# Editing a minibinder against a Mucilaginibacter DUF2846 protein

The starting design is a helical minibinder of 91 residues, and its target is a DUF2846 domain-containing protein from Mucilaginibacter.

Target: MKKVDLMKVINLILLSFFIQSSKAQNLRRDSSIHLDIEFGEHFKKDKVDLFINDSLIFKNAILTSNKYYGLTYVWVTVEKKNGRYFISTSETKTSYPITIDSEVGKINLRYHGKLKKFEIKSVRGKYVVFNTGRHSEITCTQTVRPPLFD

Starting design: PTLLKIAYEVLFNGSEEAKVELLRILQKAKEDDDSERNKKKILEALSKYLTEEERKEIKEELEDKDKKELKLPAEHVLRMYKAWVEDEEEQ

The binder rests mainly on its helix 5, which runs from the target's loop tyrosines Y68, Y69 and Y73, across strands bearing D36, E38 and W75, to the tail around P146. Helix 1 meets the tip of that tail, and helix 4 reaches target Y69.

All structures and binding outcomes here are computer predictions, not measurements. Each variant is compared with its parent, the best design so far, and its edits carry forward only if it improves on that parent.

## E16W+H76Y+W84F

On helix 5, H76 lies against target L71 and F149, while W84 covers target R145 and P146 and hydrogen-bonds to the latter's backbone. E16 in helix 2 has no steady partner. How do these edits affect the favourability of binding?

Result: It goes down sharply in the prediction. No reliable pose emerges, so the responsible edit is unclear.

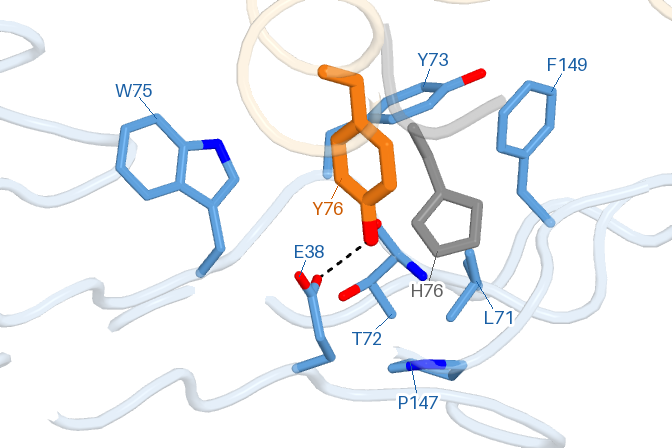
H76Y with target L71, Y73 and F149, the old side chain in gray, the new in orange and the target's residues in blue. Each close-up shows one of several predicted models, with close polar atoms joined by dashes; some don't hold up in repeat predictions, and the text doesn't count them.

## F12Y+K67E

F12 in helix 1 touches target L148, and K67 in helix 5 touches target Y68. Does this variant enhance binding?

Result: No, predicted binding is essentially unaltered. Binder Y12 keeps the L148 contact, suggesting either ring serves. The binder shifts, gaining salt bridges to target E79 and R145, which may offset its W84 leaving target P146.

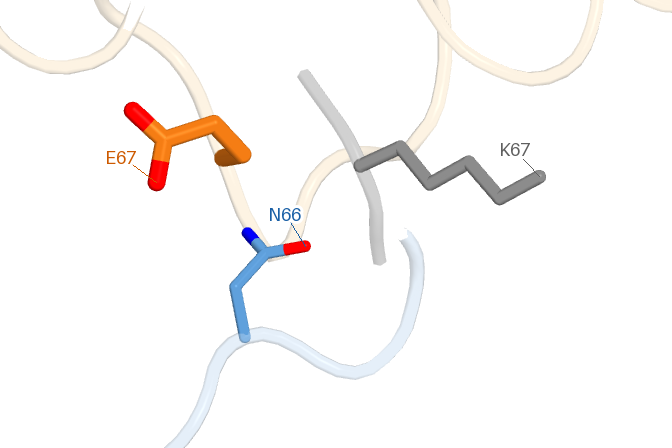
K67E beside target N66, with the parent laid onto the new pose.

## T2M+K71M

T2, in the opening loop, grazes target Y68, Y69 and D150. K71 in helix 5 makes a backbone hydrogen bond to target Y73. What are two methionines likely to do to binding?

Result: Likely little, as the computed outcome is about the same. In a shifted pose, M2 finds no steady partner and M71 only brushes target Y69, so neither original side chain seems essential.

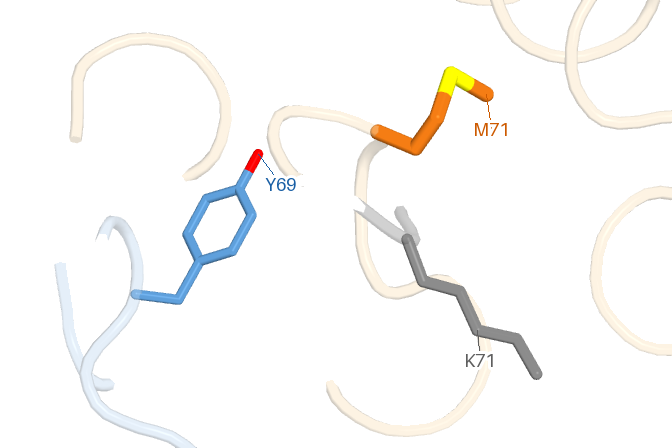
K71M beside target Y69, with the parent laid onto the new pose.

## Y8N+E75K

Y8 in helix 1 rests on target L148. E75 in helix 5 touches and hydrogen-bonds to target W75 and forms a salt bridge with target K93. Would these edits make a stronger or weaker binder?

Result: Much weaker, by prediction, with no dependable pose. Losing the ring, reversing the charge or both could be responsible.

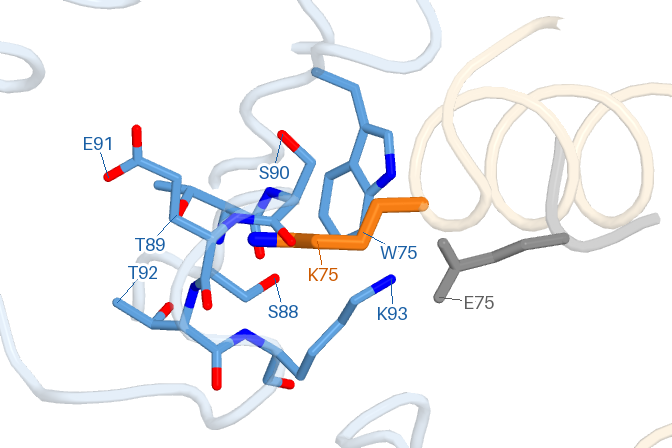
E75K with target W75 and K93, laid onto the parent's pose.

## K5R+E16R+K30Y

K5 in helix 1 lies against target D150, while E16 and K30 in helix 2 make no lasting contact. Does binding become more or less favourable?

Result: It is computed to be far less favourable. The variant cannot be placed with confidence, and the parent's contacts do not explain so large a loss.

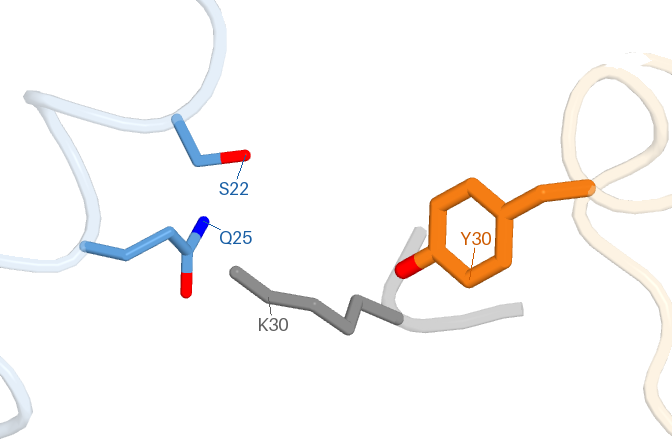
K30Y with target S22 and Q25, laid onto the parent's pose.

## K5M+K67Y+R79I

R79 in helix 5 forms salt bridges with target D36 and E38, leans on target W75 and hydrogen-bonds to target T77. Binder K5 and K67 touch target D150 and Y68 respectively. Does this variant enhance binding?

Result: No, it reduces predicted binding. The pose shifts, but M5 and Y67 keep those partners. I79 touches target W75 and T77 yet cannot pair with the acids, a plausible cause of the decline.

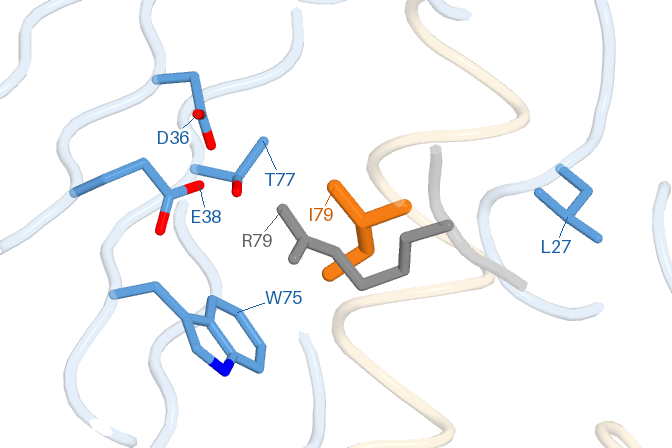
R79I with target D36, E38, W75 and T77.

## Y8E+K71R+R79I

Binder Y8 covers target L148, K71 bonds through backbone to target Y73, and R79 pairs with target D36 and E38. What is this combination likely to do?

Result: It is predicted to diminish binding greatly, leaving no clear pose. R79I did less harm in the previous combination, so Y8E or K71R may add a cost.

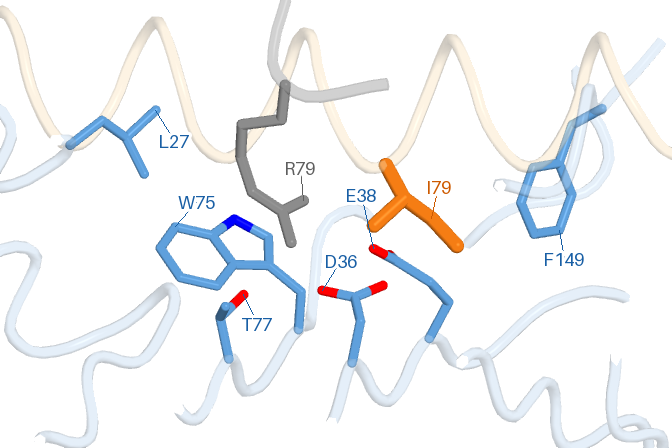
R79I with target D36, E38 and W75, laid onto the parent's pose.

## L4W+K19S+W84D

L4 in helix 1 nestles against target Y69 and F149, and W84 against target R145 and P146. K19 in helix 2 has no regular partner. Would this binder be stronger or weaker?

Result: Far weaker, as modelled. D84 forms a salt bridge with target R145 and still touches P146, but W4 reaches only target Y69. The shifted binder also loses hydrogen bonds to target Y69 and W75. The new charge pair apparently cannot repay the disturbed fit.

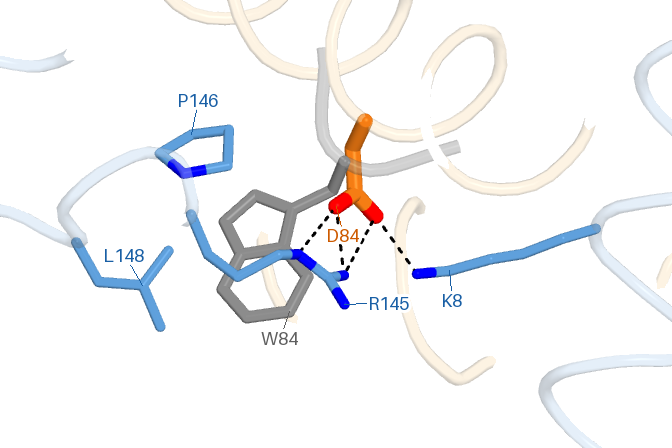
W84D with target R145, P146 and L148.

## L4K+K82R+A83K

On helix 5, A83 fits against target Y127 and P146, and K82 skims target L27 and R28. Binder L4 meets target Y69 and F149. How is the favourability of binding affected?

Result: The prediction has it falling steeply. The pose is uncertain, but long, charged lysines may suit poorly the nonpolar sites of binder L4 and A83.

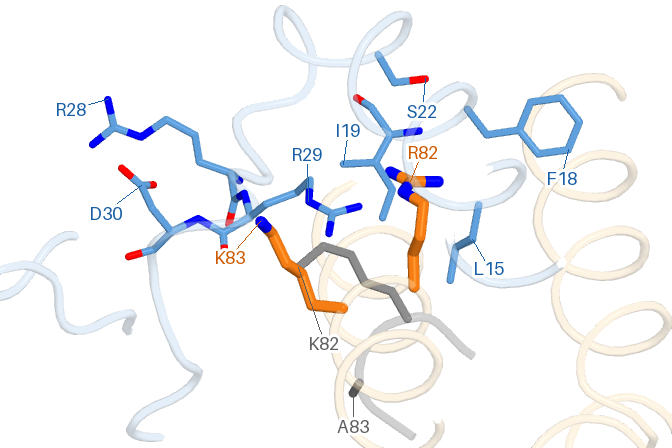
A83K and K82R with target F18, R28 and R29, laid onto the parent's pose.

## V20A+H76K+Y81A

Binder H76 sits against target L71 and F149. V20 in helix 2 and Y81 in helix 5 lack steady target contacts. Does this variant improve binding?

Result: No, modelled binding is greatly reduced, and no convincing pose appears. Lysine may fit the hydrophobic patch poorly, or the alanines may loosen the binder's own fold.

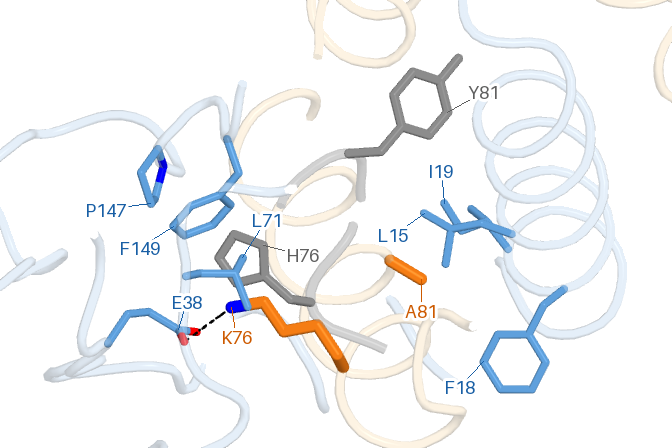
H76K and Y81A with target L71, P147 and F149.

## D66K+R79G+V85E

Binder R79 reaches target D36, E38, W75 and T77, whereas D66 in a loop and V85 in helix 5 hold nothing steadily. What is likely to happen to binding?

Result: A large drop is predicted, with placement unresolved. Glycine removes the arginine's side-chain interactions and tends to destabilize helices, either of which could contribute.

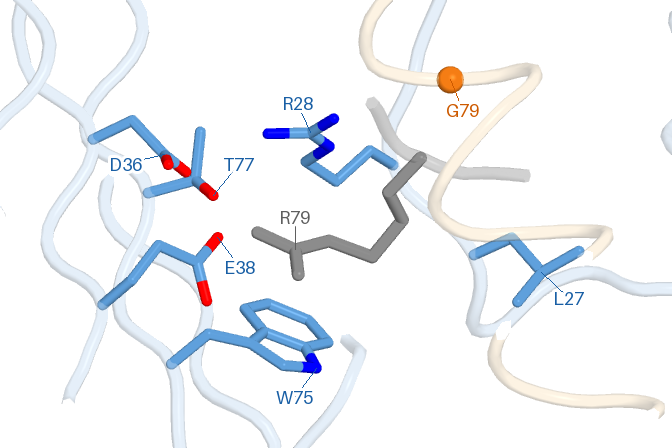
R79G with target D36, E38, W75 and T77.

## K30R+K39D+E75K

Binder E75 engages target W75 and K93, K39 in helix 3 grazes target Y69, and K30 has no steady partner. Would you expect a stronger or weaker binder?

Result: A much weaker one is predicted. The pose shifts, binder E61 loses its hydrogen bond to target Y69, and K75 sits near target K93. Repulsion in place of a salt bridge probably contributes.

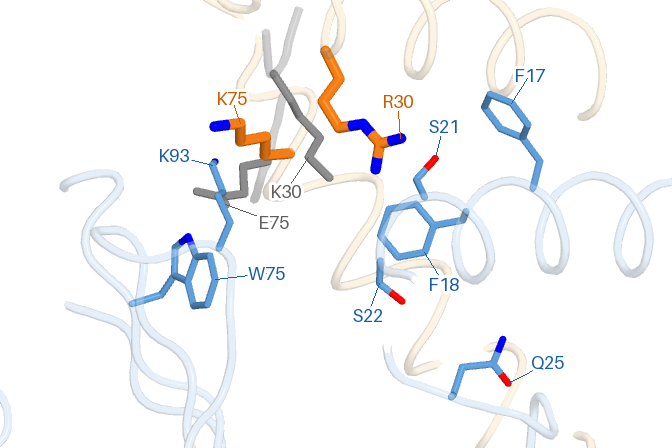
E75K and K30R with target Q25, W75 and K93.

## K67H+R79Q

Binder K67 leans on target Y68, and R79 pairs with target D36 and E38. Which way does the favourability of binding move?

Result: Far down, as computed, with no trustworthy pose. Glutamine can hydrogen-bond but, like isoleucine and glycine, lacks the positive charge these acids seem to favor.

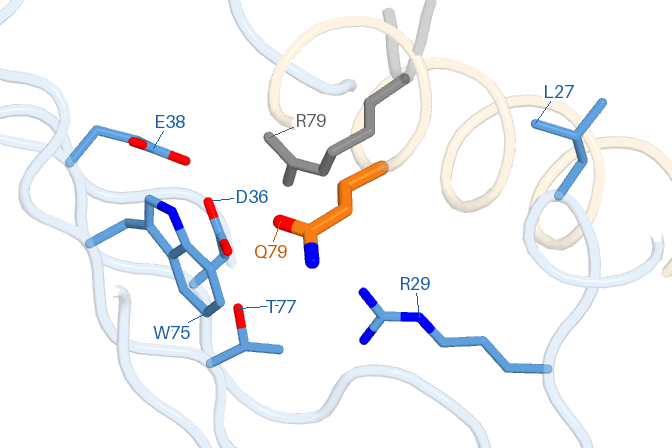
R79Q with target D36, E38, W75 and T77.

## L4D+Y8L+E89I

On helix 1, L4 touches target Y69 and F149, and Y8 touches target L148. E89 in helix 5 makes no lasting contact. Do these edits enhance binding?

Result: No, predicted binding falls greatly. Placement is unreliable, though an aspartate against aromatic rings is a plausible liability, as is losing the tyrosine.

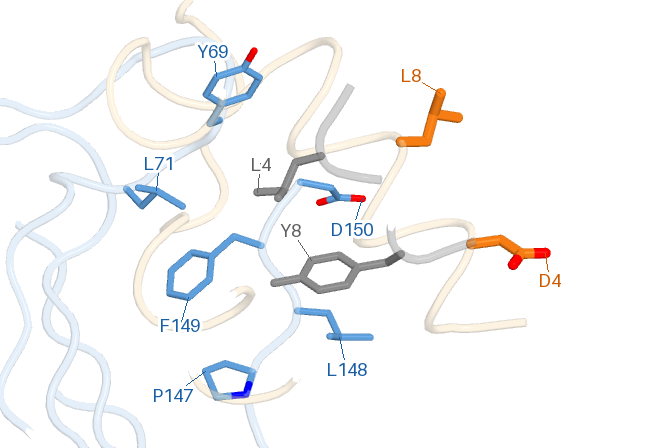
Y8L and L4D with target Y69, L148 and F149, laid onto the parent's pose.

## E61N+E75Q+Y81L

E61 in helix 4 touches and hydrogen-bonds to target Y69. Binder E75 engages target W75 and K93, and Y81 has no regular partner. What are these edits likely to do?

Result: They are expected to diminish binding severely. No pose is well supported, but the outcome is consistent with a need for negative charge at binder position 75.

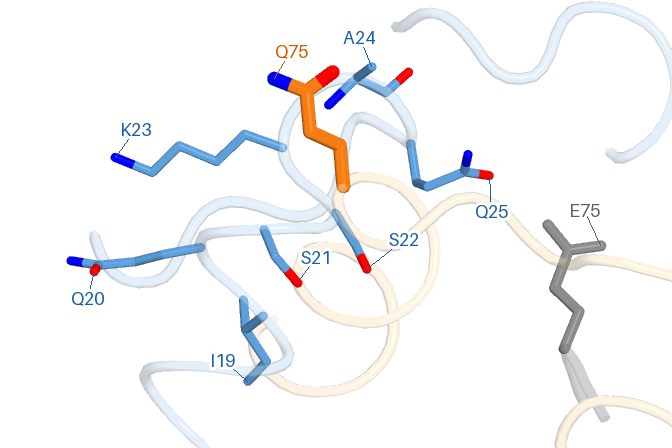
E75Q with target residues I19 to Q25, laid onto the parent's pose.

## E75K+E89Q

Binder E75 bonds to target W75 and K93, while E89 has no steady contact. Would this pair give a stronger or weaker binder?

Result: Far weaker in the prediction. K75 still lies against target W75, but without the hydrogen bond or salt bridge. Q89 merely brushes target L12, so the charge reversal is the likelier cause.

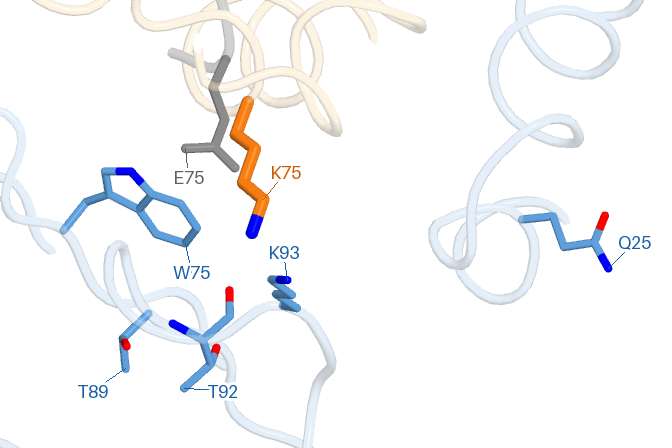
E75K with target W75, T92 and K93.

## K82R+D87F

Late in helix 5, D87 forms a salt bridge with target R145, and K82 skims target L27 and R28. How do these edits affect the favourability of binding?

Result: It is predicted to go up, and this variant becomes the parent. F87 spreads over target V144, R145 and P146, while R82 has no steady partner. Binder Y8 and H76 gain hydrogen bonds to the backbone of target L148, though E61 loses its bond to target Y69. A ring covering the tail may be worth more than the salt bridge, but neither edit is tested alone.

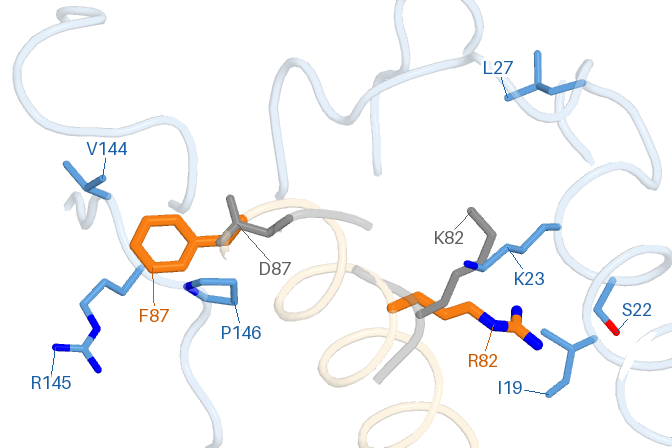
K82R and D87F with target L27, V144, R145 and P146.

## Q27R+E60K+P73F

In the parent carrying K82R+D87F, P73 in helix 5 rests against target Y69 and Y73. Q27 in helix 2 and E60 in helix 4 lack steady partners. Does this variant enhance binding?

Result: Yes, predicted binding is greatly enhanced, and all three edits are kept. F73 meets the same tyrosines, K60 grazes target Y68, and R27 has no lasting contact. As the pose shifts, binder T2, L4 and E61 gain contacts with target Y69, F149 and Y68 respectively, while binder P1 leaves the tyrosines and Y8 loses its bond to the target's backbone. The aromatic ring may fill this site better than proline, though its share is not isolated.

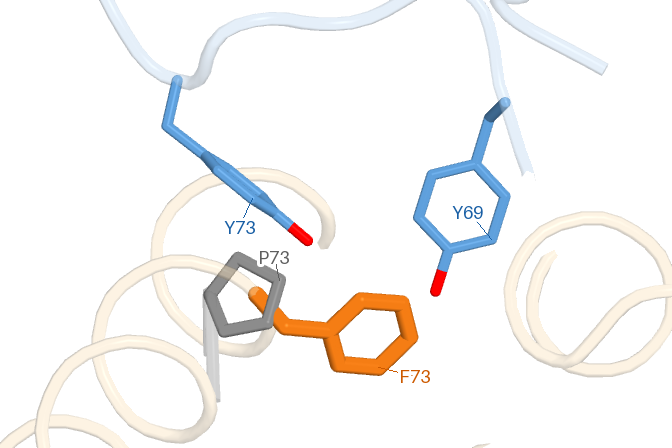
P73F with target Y69 and Y73, the parent laid onto the new pose.

## Q27R+E60K+P73F+K82R+D87F: the final design

The best design carries these five edits. Its modelled interface is confident, and it is predicted to bind far better than the start. Here binder R82 pairs with target E79, although it also lies near the like-charged target R29.

Final design: PTLLKIAYEVLFNGSEEAKVELLRILRKAKEDDDSERNKKKILEALSKYLTEEERKEIKKELEDKDKKELKLFAEHVLRMYRAWVEFEEEQ

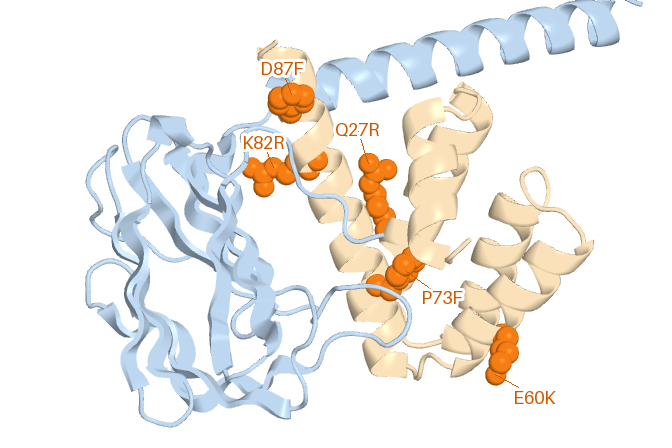
The final complex, with the target pale blue, the binder pale orange and the edited side chains as orange spheres.

## What does this target want from a binder?

The predictions favor a helix 5 with matched charges in the middle and aromatic rings on either side. Binder E75 faces target K93, and binder R79 faces target D36 and E38. Every variant that changes either fares worse, though always alongside other edits. The gains come with phenylalanine at binder position 73, against the target's loop tyrosines, and at 87, against its tail.

The predictions also favor keeping the binder's hydrophobic L4, small A83 and rings at Y8, H76 and W84, while positions 2, 12, 67 and 71 appear more tolerant. They argue against neutralizing or reversing the central charges, and against putting charged side chains where the binder meets the target's aromatic rings, leucines and prolines.